User: The target is a fungal Bola-like protein: MSARTDTEAAQVQAASGVTIEGLRKKLEEQLDATYVEIEDMSGGCGQMFQAIIVSPQFAKKTTLARHRLVNGILKEEIAAIHAWTPKCHTPEEWEKKKPQA

The starting binder is a nanobody: QVKLQESGGGLVQPGGSLRLSCASSVPIISASFNGWYRQAPGKQRELVAGINSTGRTYYADSVKGRFTISRDDAKNTVFLQMNSLTTEDTAVYYCNALIFGDTSIGRYWGQGTQVTVSS

Modelled complex:
Amino acid sequence: MSARTDTEAAQVQAASGVTIEGLRKKLEEQLDATYVEIEDMSGGCGQMFQAIIVSPQFAKKTTLARHRLVNGILKEEIAAIHAWTPKCHTPEEWEKKKPQA
Amino acid sequence: QVKLQESGGGLVQPGGSLRLSCASSVPIISASFNGWYRQAPGKQRELVAGINSTGRTYYADSVKGRFTISRDDAKNTVFLQMNSLTTEDTAVYYCNALIFGDTSIGRYWGQGTQVTVSS
């Protein structure tokens, strides 16, 4: 890699082929996610992500069931990376947990 | 309760330097991402510089080579060193933390510090 910024390096060559934009789009489209925050913890290499995912489809589901729903939608992406760490909330739960003004 | 407090803003002449500080009420190591944003009058807030938990940094094109973000875990503070300032850098600067914790989760904002670059 040349002396480019970390962000530019990640955009030029993501080792996994998995991007934050790709993950967010799938979650919004296939999970009806109303709020998504994702961070690449691998320094732009696309190998380790943390996420906040807010979706009405999590209603009445256990944490394990929510993770299974997400992992089913993102099966190929998760298989291509080292770590995926989501925090899954309903919109109602998120209103209580989100940062207050 | 996560609280962020900016300091170090002020009035500076073009070509001058300022160092902004963002003190956190929680260990900054708990944040996955820390950023400095700015908002000039009549414009949208924009990300200026960011640093993640691995130490990787991001800079907007308009500030590359002039601004440097850093974290000091021992001081629990995020810094923005701003050099070669121009009038176009005039804005309120906000620090931000993105936290993926069980108790504290989401984006947290400071109240902002004014930077004015004027002759």
């Amino acid at each position: 890699m040349s002396a480019r910024t970390d962000t530019e390096a990640a955009q030029v060559q993501a080792a996994s082929g998995v991007t934050i934009e790709g993950l967010r789009k799938k979650l919004e489209e296939q999970l009806d996610a109303t709020y998504v925050e994702i961070e690449d913890m691998s320094g732009g290499c696309g190998q380790m992500f943390q996420a906040i995912i807010v979706s009405p489809q999590f209603a009445k589901k256990t944490t394990l069931a929510r993770h299974r729903l997400v992992n089913g939608i993102l099966k190929e992406e998760i298989a291509a990376i080292h770590a995926w760490t989501p925090k899954c909330h309903t919109p109602e739960e998120w209103e209580k947990k989100k940062p207050q003004a | 309760q996560v609280k962020l407090q900016e300091s170090g803003g002020g009035l500076v002449q073009p070509g001058g330097s300022l160092r902004l500080s963002c003190a956190s009420s929680v260990p900054i190591i708990s944040a996955s991402f820390n950023g400095w944003y700015r908002q000039a009058p009549g414009k949208q807030r924009e990300l200026v510089a960011g640093i993640n938990s691995t130490g990787r940094t991001y800079y907007a094109d308009s500030v590359k080579g002039r601004f440097t973000i850093s974290r000091d875990d021992a001081k629990n503070t995020v810094f923005l060193q701003m050099n070669s300032l121009t009038t176009e850098d005039t804005a309120v600067y906000y620090c931000n933390a993105l936290i993926f914790g069980d108790t504290s989760i989401g984006r947290y904002w400071g109240q902002g510090t004014q930077v004015t670059v004027s002759s």

Where do they meet?

Reply: The binder's CDR loops cover target strands carrying Glu37, Glu39, Ile52 and Lys87, the loop from Met41 to Gly44, and the region from Trp94 to Pro99. All structures and binding effects here are computed, and none is measured. Numbering is sequential along each chain, without an antibody scheme. Each trial changes the parent, meaning the best binder so far.

User: In CDR3, Tyr108 rests on target Pro99. What does Tyr108 to Trp do?

Reply: It is predicted to be neutral, so the parent stays. Trp keeps that contact, and binder Gln1 now touches target Gln100. Either ring seems sufficient against the proline.

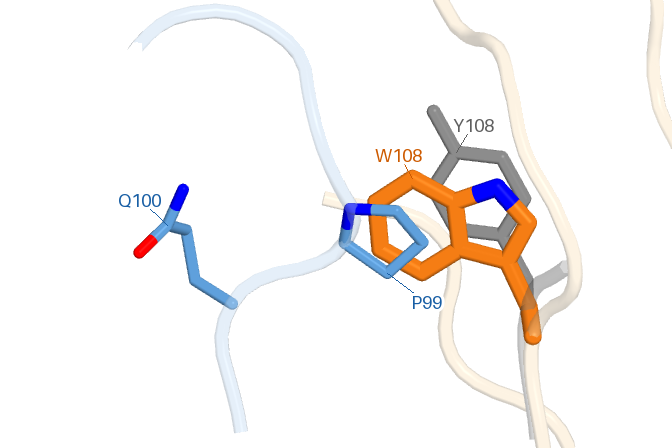
Tyr108 to Trp near Pro99 and Gln100, with the old side chain gray, the new one orange and target residues blue. Only one of the repeated predictions is pictured each time, with dashes for its possible hydrogen bonds; the text counts only contacts that most of the models share.

User: What about Phe33 to Asp, Arg56 to Ser and Ile105 to Asp? Phe33 in CDR1 touches target Glu39, Arg56 in CDR2 meets target Gly43 and Gly44, and Ile105 in CDR3 lies against target Ile52, Lys87, Trp94 and Lys97.

Reply: Together they are expected to reduce affinity. The variant has no reliable placement, so its contacts are unknown. Carboxylates beside Glu39 and in a largely nonpolar patch could both be costly.

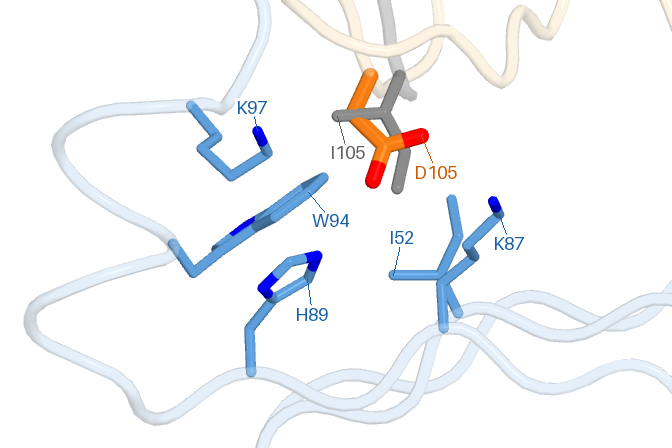
Ile105 to Asp, overlaid on the parent's pose near Ile52, Lys87, Trp94 and Lys97.

User: Arg107 in CDR3 forms a salt bridge with target Glu37. How does Arg107 to Glu fare?

Reply: It gives a predicted loss, with an uncertain pose. The charge reversal probably turns attraction into repulsion.

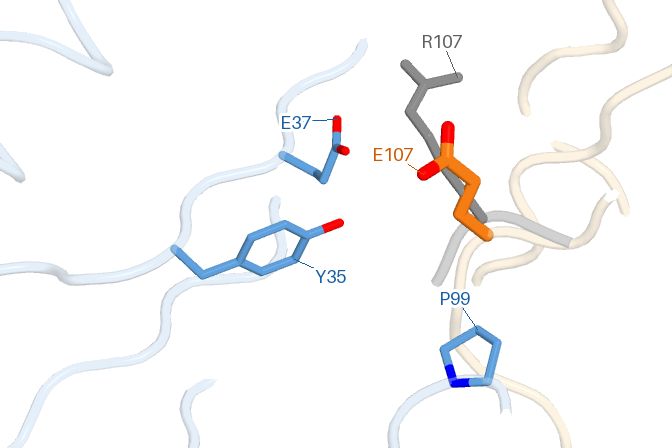
Arg107 to Glu, overlaid on the parent's pose near Tyr35 and Glu37.

User: And Thr57 to Leu, at a CDR2 position with no lasting target contact?

Reply: Predicted binding is about the same, and the parent stays. Leu makes no stable contact either, which likely explains the indifference.

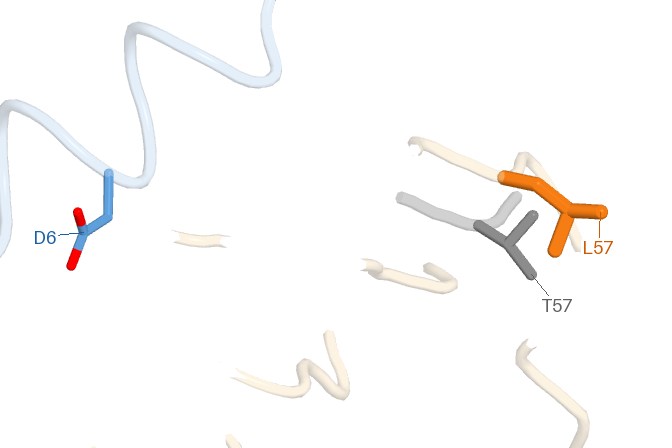
Thr57 to Leu, shown with target Asp6.

User: Suppose Thr57 to Arg comes with Phe33 to Tyr, changing the ring against target Glu39?

Reply: The pair is predicted to impair binding, and the pose is unresolved. The added hydroxyl may fit poorly, but the new Arg could also be responsible.

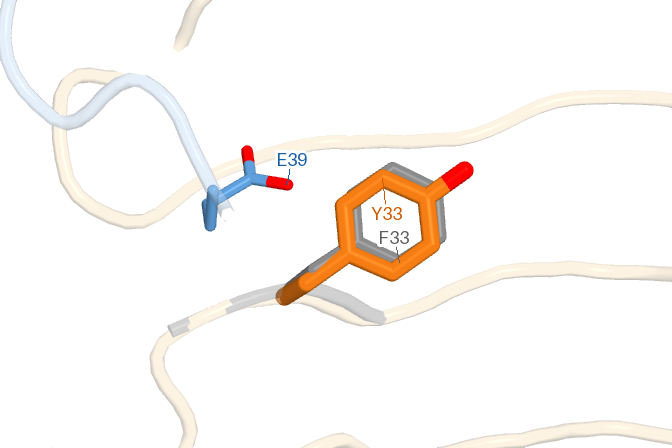
Phe33 to Tyr, overlaid on the parent's pose beside Glu39.

User: In CDR3, Gly101 grazes target Lys87, and Gly106 grazes target Ile52, Trp94 and Pro99. What of Gly101 to Asn, Gly106 to Asn and, at the salt bridge, Arg107 to Gly?

Reply: This set is predicted to be deleterious. No dependable pose emerges. Gly cannot pair with Glu37, and replacing the existing glycines may strain the loop.

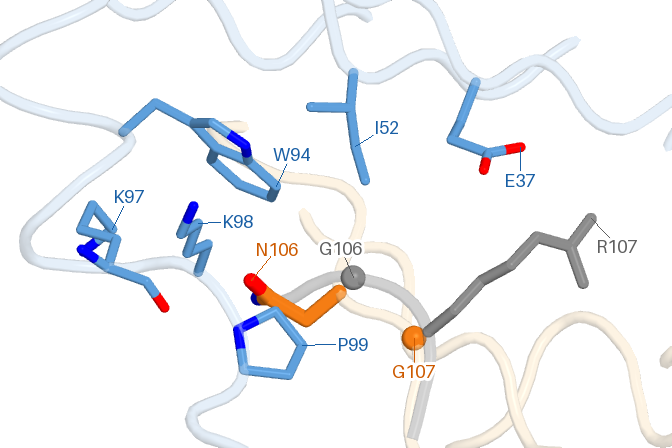
Arg107 to Gly and Gly106 to Asn, overlaid on the parent's pose near Glu37, Ile52 and Trp94.

User: Ser32 in CDR1 touches target Met41 and hydrogen-bonds to target Gln50, while Tyr58 in CDR2 has no steady partner. What follows from Ser32 to Val with Tyr58 to Leu?

Reply: A predicted loss, with the binder's position unclear. Val lacks the hydroxyl for that hydrogen bond, though neither substitution is tested alone.

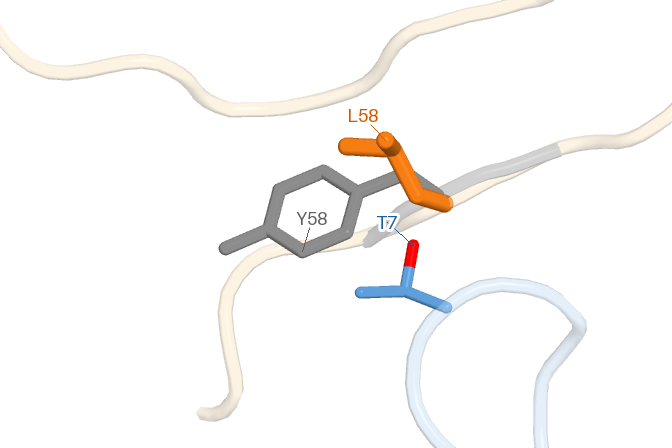
Tyr58 to Leu, overlaid on the parent's pose with target Thr7.

User: Consider Thr54 to Phe, Asp102 to Glu and Ile105 to Arg. Thr54 in CDR2 brushes target Met41 and Gly43. Asp102 in CDR3 pairs with target Lys87 and makes a backbone hydrogen bond to target Lys97, both neighbors of Ile105.

Reply: The combination is expected to reduce affinity and yields no trustworthy pose. Arg may suit a patch flanked by lysines poorly, and the longer Glu may misalign the salt bridge.

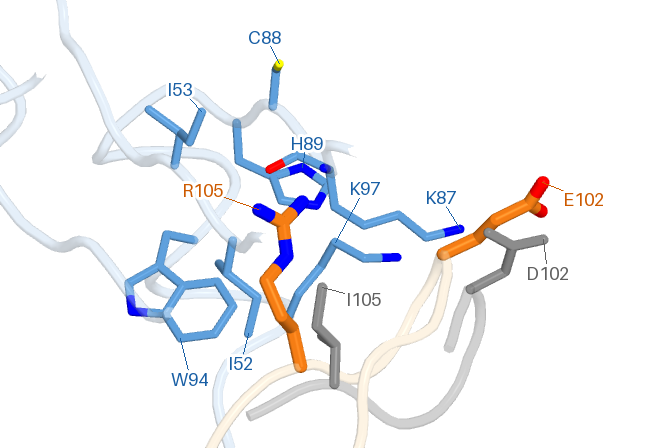
Ile105 to Arg and Asp102 to Glu, overlaid on the parent's pose near Ile52, Lys87 and Lys97.

User: Leu98 in CDR3 leans on target Glu37. How does Leu98 to Ile do alongside Phe33 to Arg, by target Glu39, and Ile105 to Val, by target Ile52?

Reply: The trio is predicted to impair binding, leaving the pose in doubt. Altered shapes at all three positions may loosen packing, even though Arg could complement Glu39.

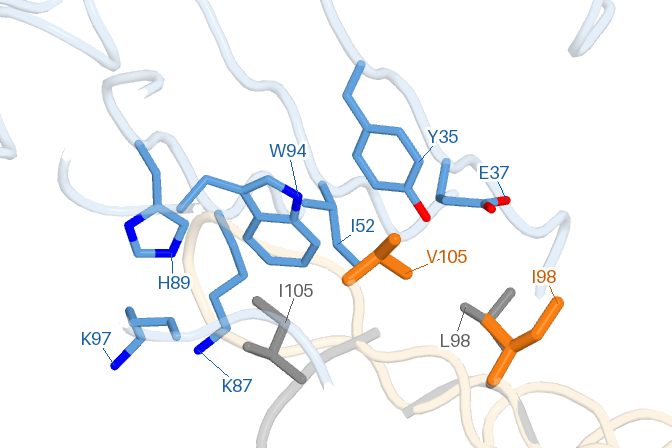
Ile105 to Val and Leu98 to Ile, overlaid on the parent's pose near Glu37, Ile52 and Trp94.

User: Asn52 in CDR2 hydrogen-bonds to the backbone of target Asp40. What about Asn52 to Ser, with Asp102 to Glu and Ile105 to Phe around target Lys87?

Reply: They bring a predicted loss and no settled pose. Ser may fall short of the backbone, and Phe may crowd its neighbors. Ile's particular shape could matter at 105, but every replacement so far comes with other changes.

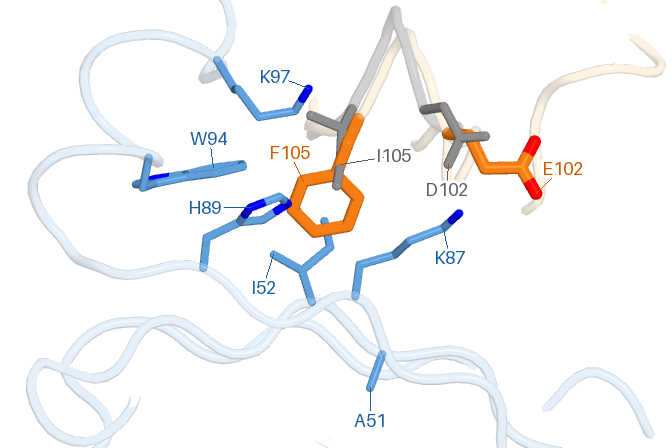
Ile105 to Phe and Asp102 to Glu, overlaid on the parent's pose near Ile52, Lys87 and Trp94.

User: What happens with Ser53 to Asn and Tyr58 to Arg in CDR2? Ser53 only skims target Met41, and Tyr58 has no regular contact.

Reply: They are expected to enhance affinity, and this becomes the parent. Asn53 still skims Met41, while Arg58 forms a salt bridge with target Glu39. Reaching this acidic strand is the likelier cause, although the pair is not separated.

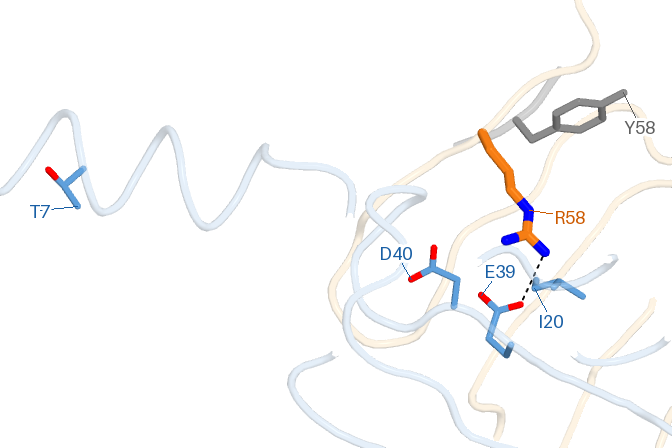
Tyr58 to Arg near Glu39 and Asp40.

User: And Arg107 to Phe, at the residue paired with target Glu37?

Reply: The predicted loss is large, and the pose is undetermined. A ring offers the carboxylate neither charge nor hydrogen bond donors, which probably accounts for it.

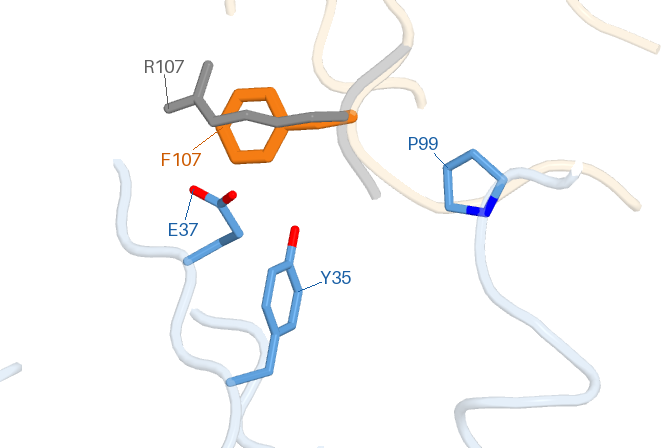
Arg107 to Phe, overlaid on the parent's pose near Tyr35 and Glu37.

User: Ala31 in CDR1 has no consistent target contact. What does Ala31 to Asp do?

Reply: It is predicted to be beneficial and is carried forward. Asp31 also lacks a steady partner, so the contacts do not explain the result.

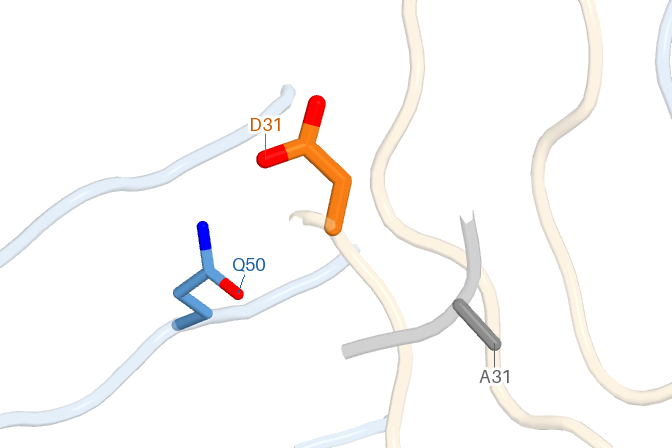
Ala31 to Asp near Gln50, with the old binder overlaid on the new pose.

User: What of Tyr59 to Ala, Ile99 to Met and Arg107 to Lys? Tyr59 in CDR2 has no stable contact, Ile99 in CDR3 brushes target Ile52, and Arg107 holds target Glu37.

Reply: They are expected to reduce affinity sharply, with no credible pose. Lys keeps the charge, so Arg's reach and forked hydrogen bonding may matter too. The other substitutions could instead disturb the binder's own structure.

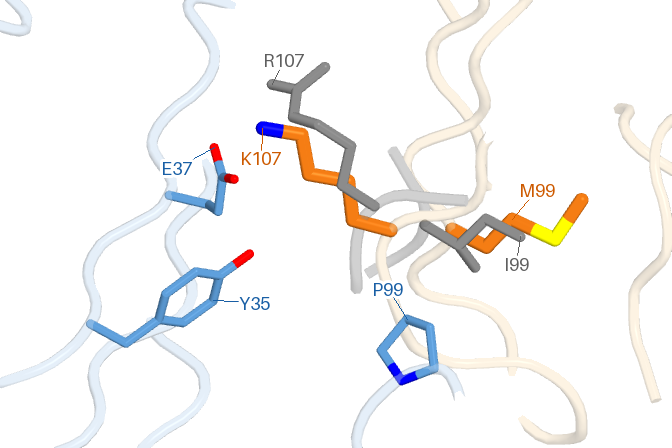
Arg107 to Lys and Ile99 to Met, overlaid on the parent's pose near Tyr35 and Glu37.

User: How about Ile28 to Gly, Thr54 to Val and Leu98 to Phe? In this parent, Ile28 in CDR1 and Thr54 lack steady contacts, and Leu98 touches target Glu37.

Reply: The set is predicted to improve binding and becomes the parent. Gly28 and Val54 make no lasting contacts, but Phe98 spreads across target Glu37, Ile38, Glu39, Gln50 and Ile52. The pose shifts: binder Phe33 reaches target Met41, Arg58 adds a salt bridge to target Asp40 and touches Gly43, and binder Phe100 leaves Glu39. A broad ring plausibly covers the strands better, though no variant isolates it.

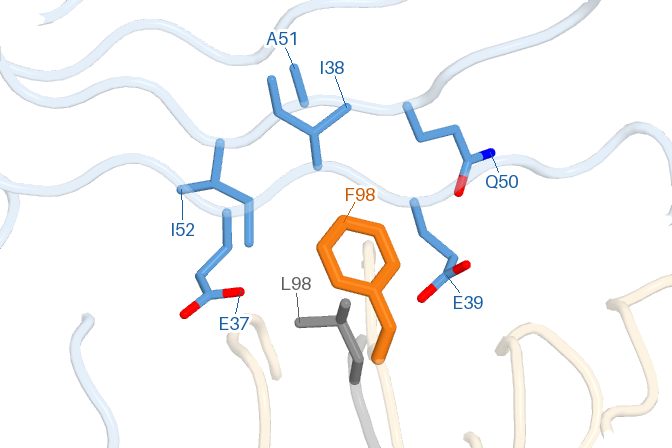
Leu98 to Phe near Glu37, Ile38, Glu39, Gln50 and Ile52.

User: With Asn53 now against target Met41 and Phe98 across those strands, what do Asn53 to Met and Phe98 to Tyr do?

Reply: They are predicted to be strongly deleterious, so the parent stays. Met53 still touches Met41. Tyr98 keeps the ring's contacts and adds hydrogen bonds to the backbone of target Glu37 and Gln50, while Ile105 regains target Lys97. These contacts do not explain the loss. Burying the hydroxyl may cost more than its bonds repay, or Met53 may be responsible.

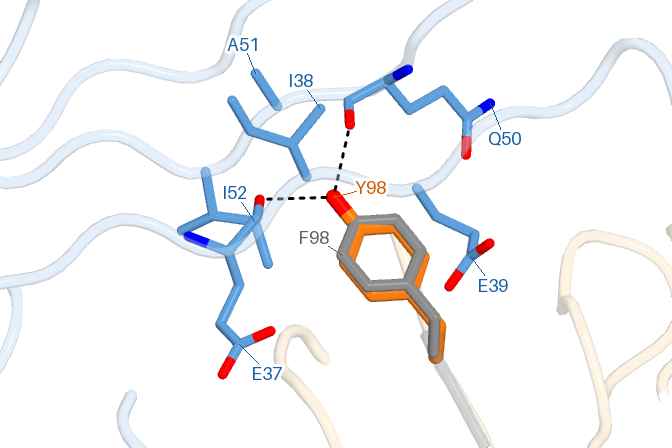
Phe98 to Tyr near Glu37, Glu39, Gln50 and Ile52.

User: Which design is best overall?

Reply: The one carrying Ile28 to Gly, Ala31 to Asp, Ser53 to Asn, Thr54 to Val, Tyr58 to Arg and Leu98 to Phe. It shows a large predicted gain over the start, with moderate confidence in its interface.

Its sequence is: QVKLQESGGGLVQPGGSLRLSCASSVPGISDSFNGWYRQAPGKQRELVAGINNVGRTRYADSVKGRFTISRDDAKNTVFLQMNSLTTEDTAVYYCNAFIFGDTSIGRYWGQGTQVTVSS

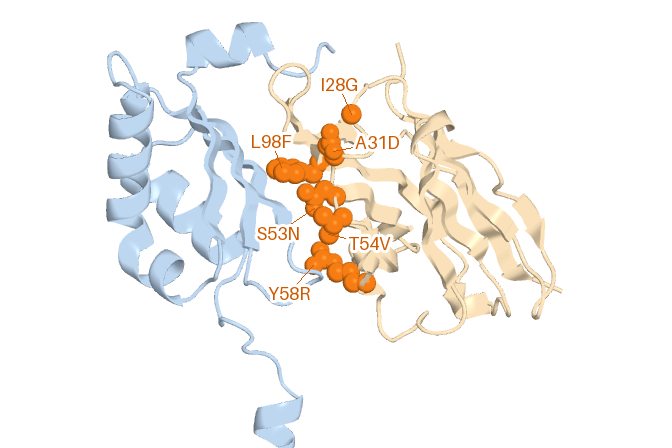
The final complex, with the target pale blue, the binder pale orange and side chains that differ from the start as orange spheres.

User: What does this target want from a binder?

Reply: The predictions favor arginines facing its acidic strand: binder Arg107 against Glu37 and Glu39, and Arg58 against Glu39 and Asp40. They favor nonpolar packing around target Ile52, from binder Phe98, Phe100 and Ile105. Binder Asp102 supplies an acid for target Lys87, while Phe33, Asn52 and Asn53 hold the region around target Met41. Position 108 accepts either Tyr or Trp on target Pro99.

The clearest thing to avoid is replacing Arg107. Changes at Phe33, Asp102 or Ile105, and Tyr98 with Met53, also look unfavorable, though that evidence comes only from combined substitutions.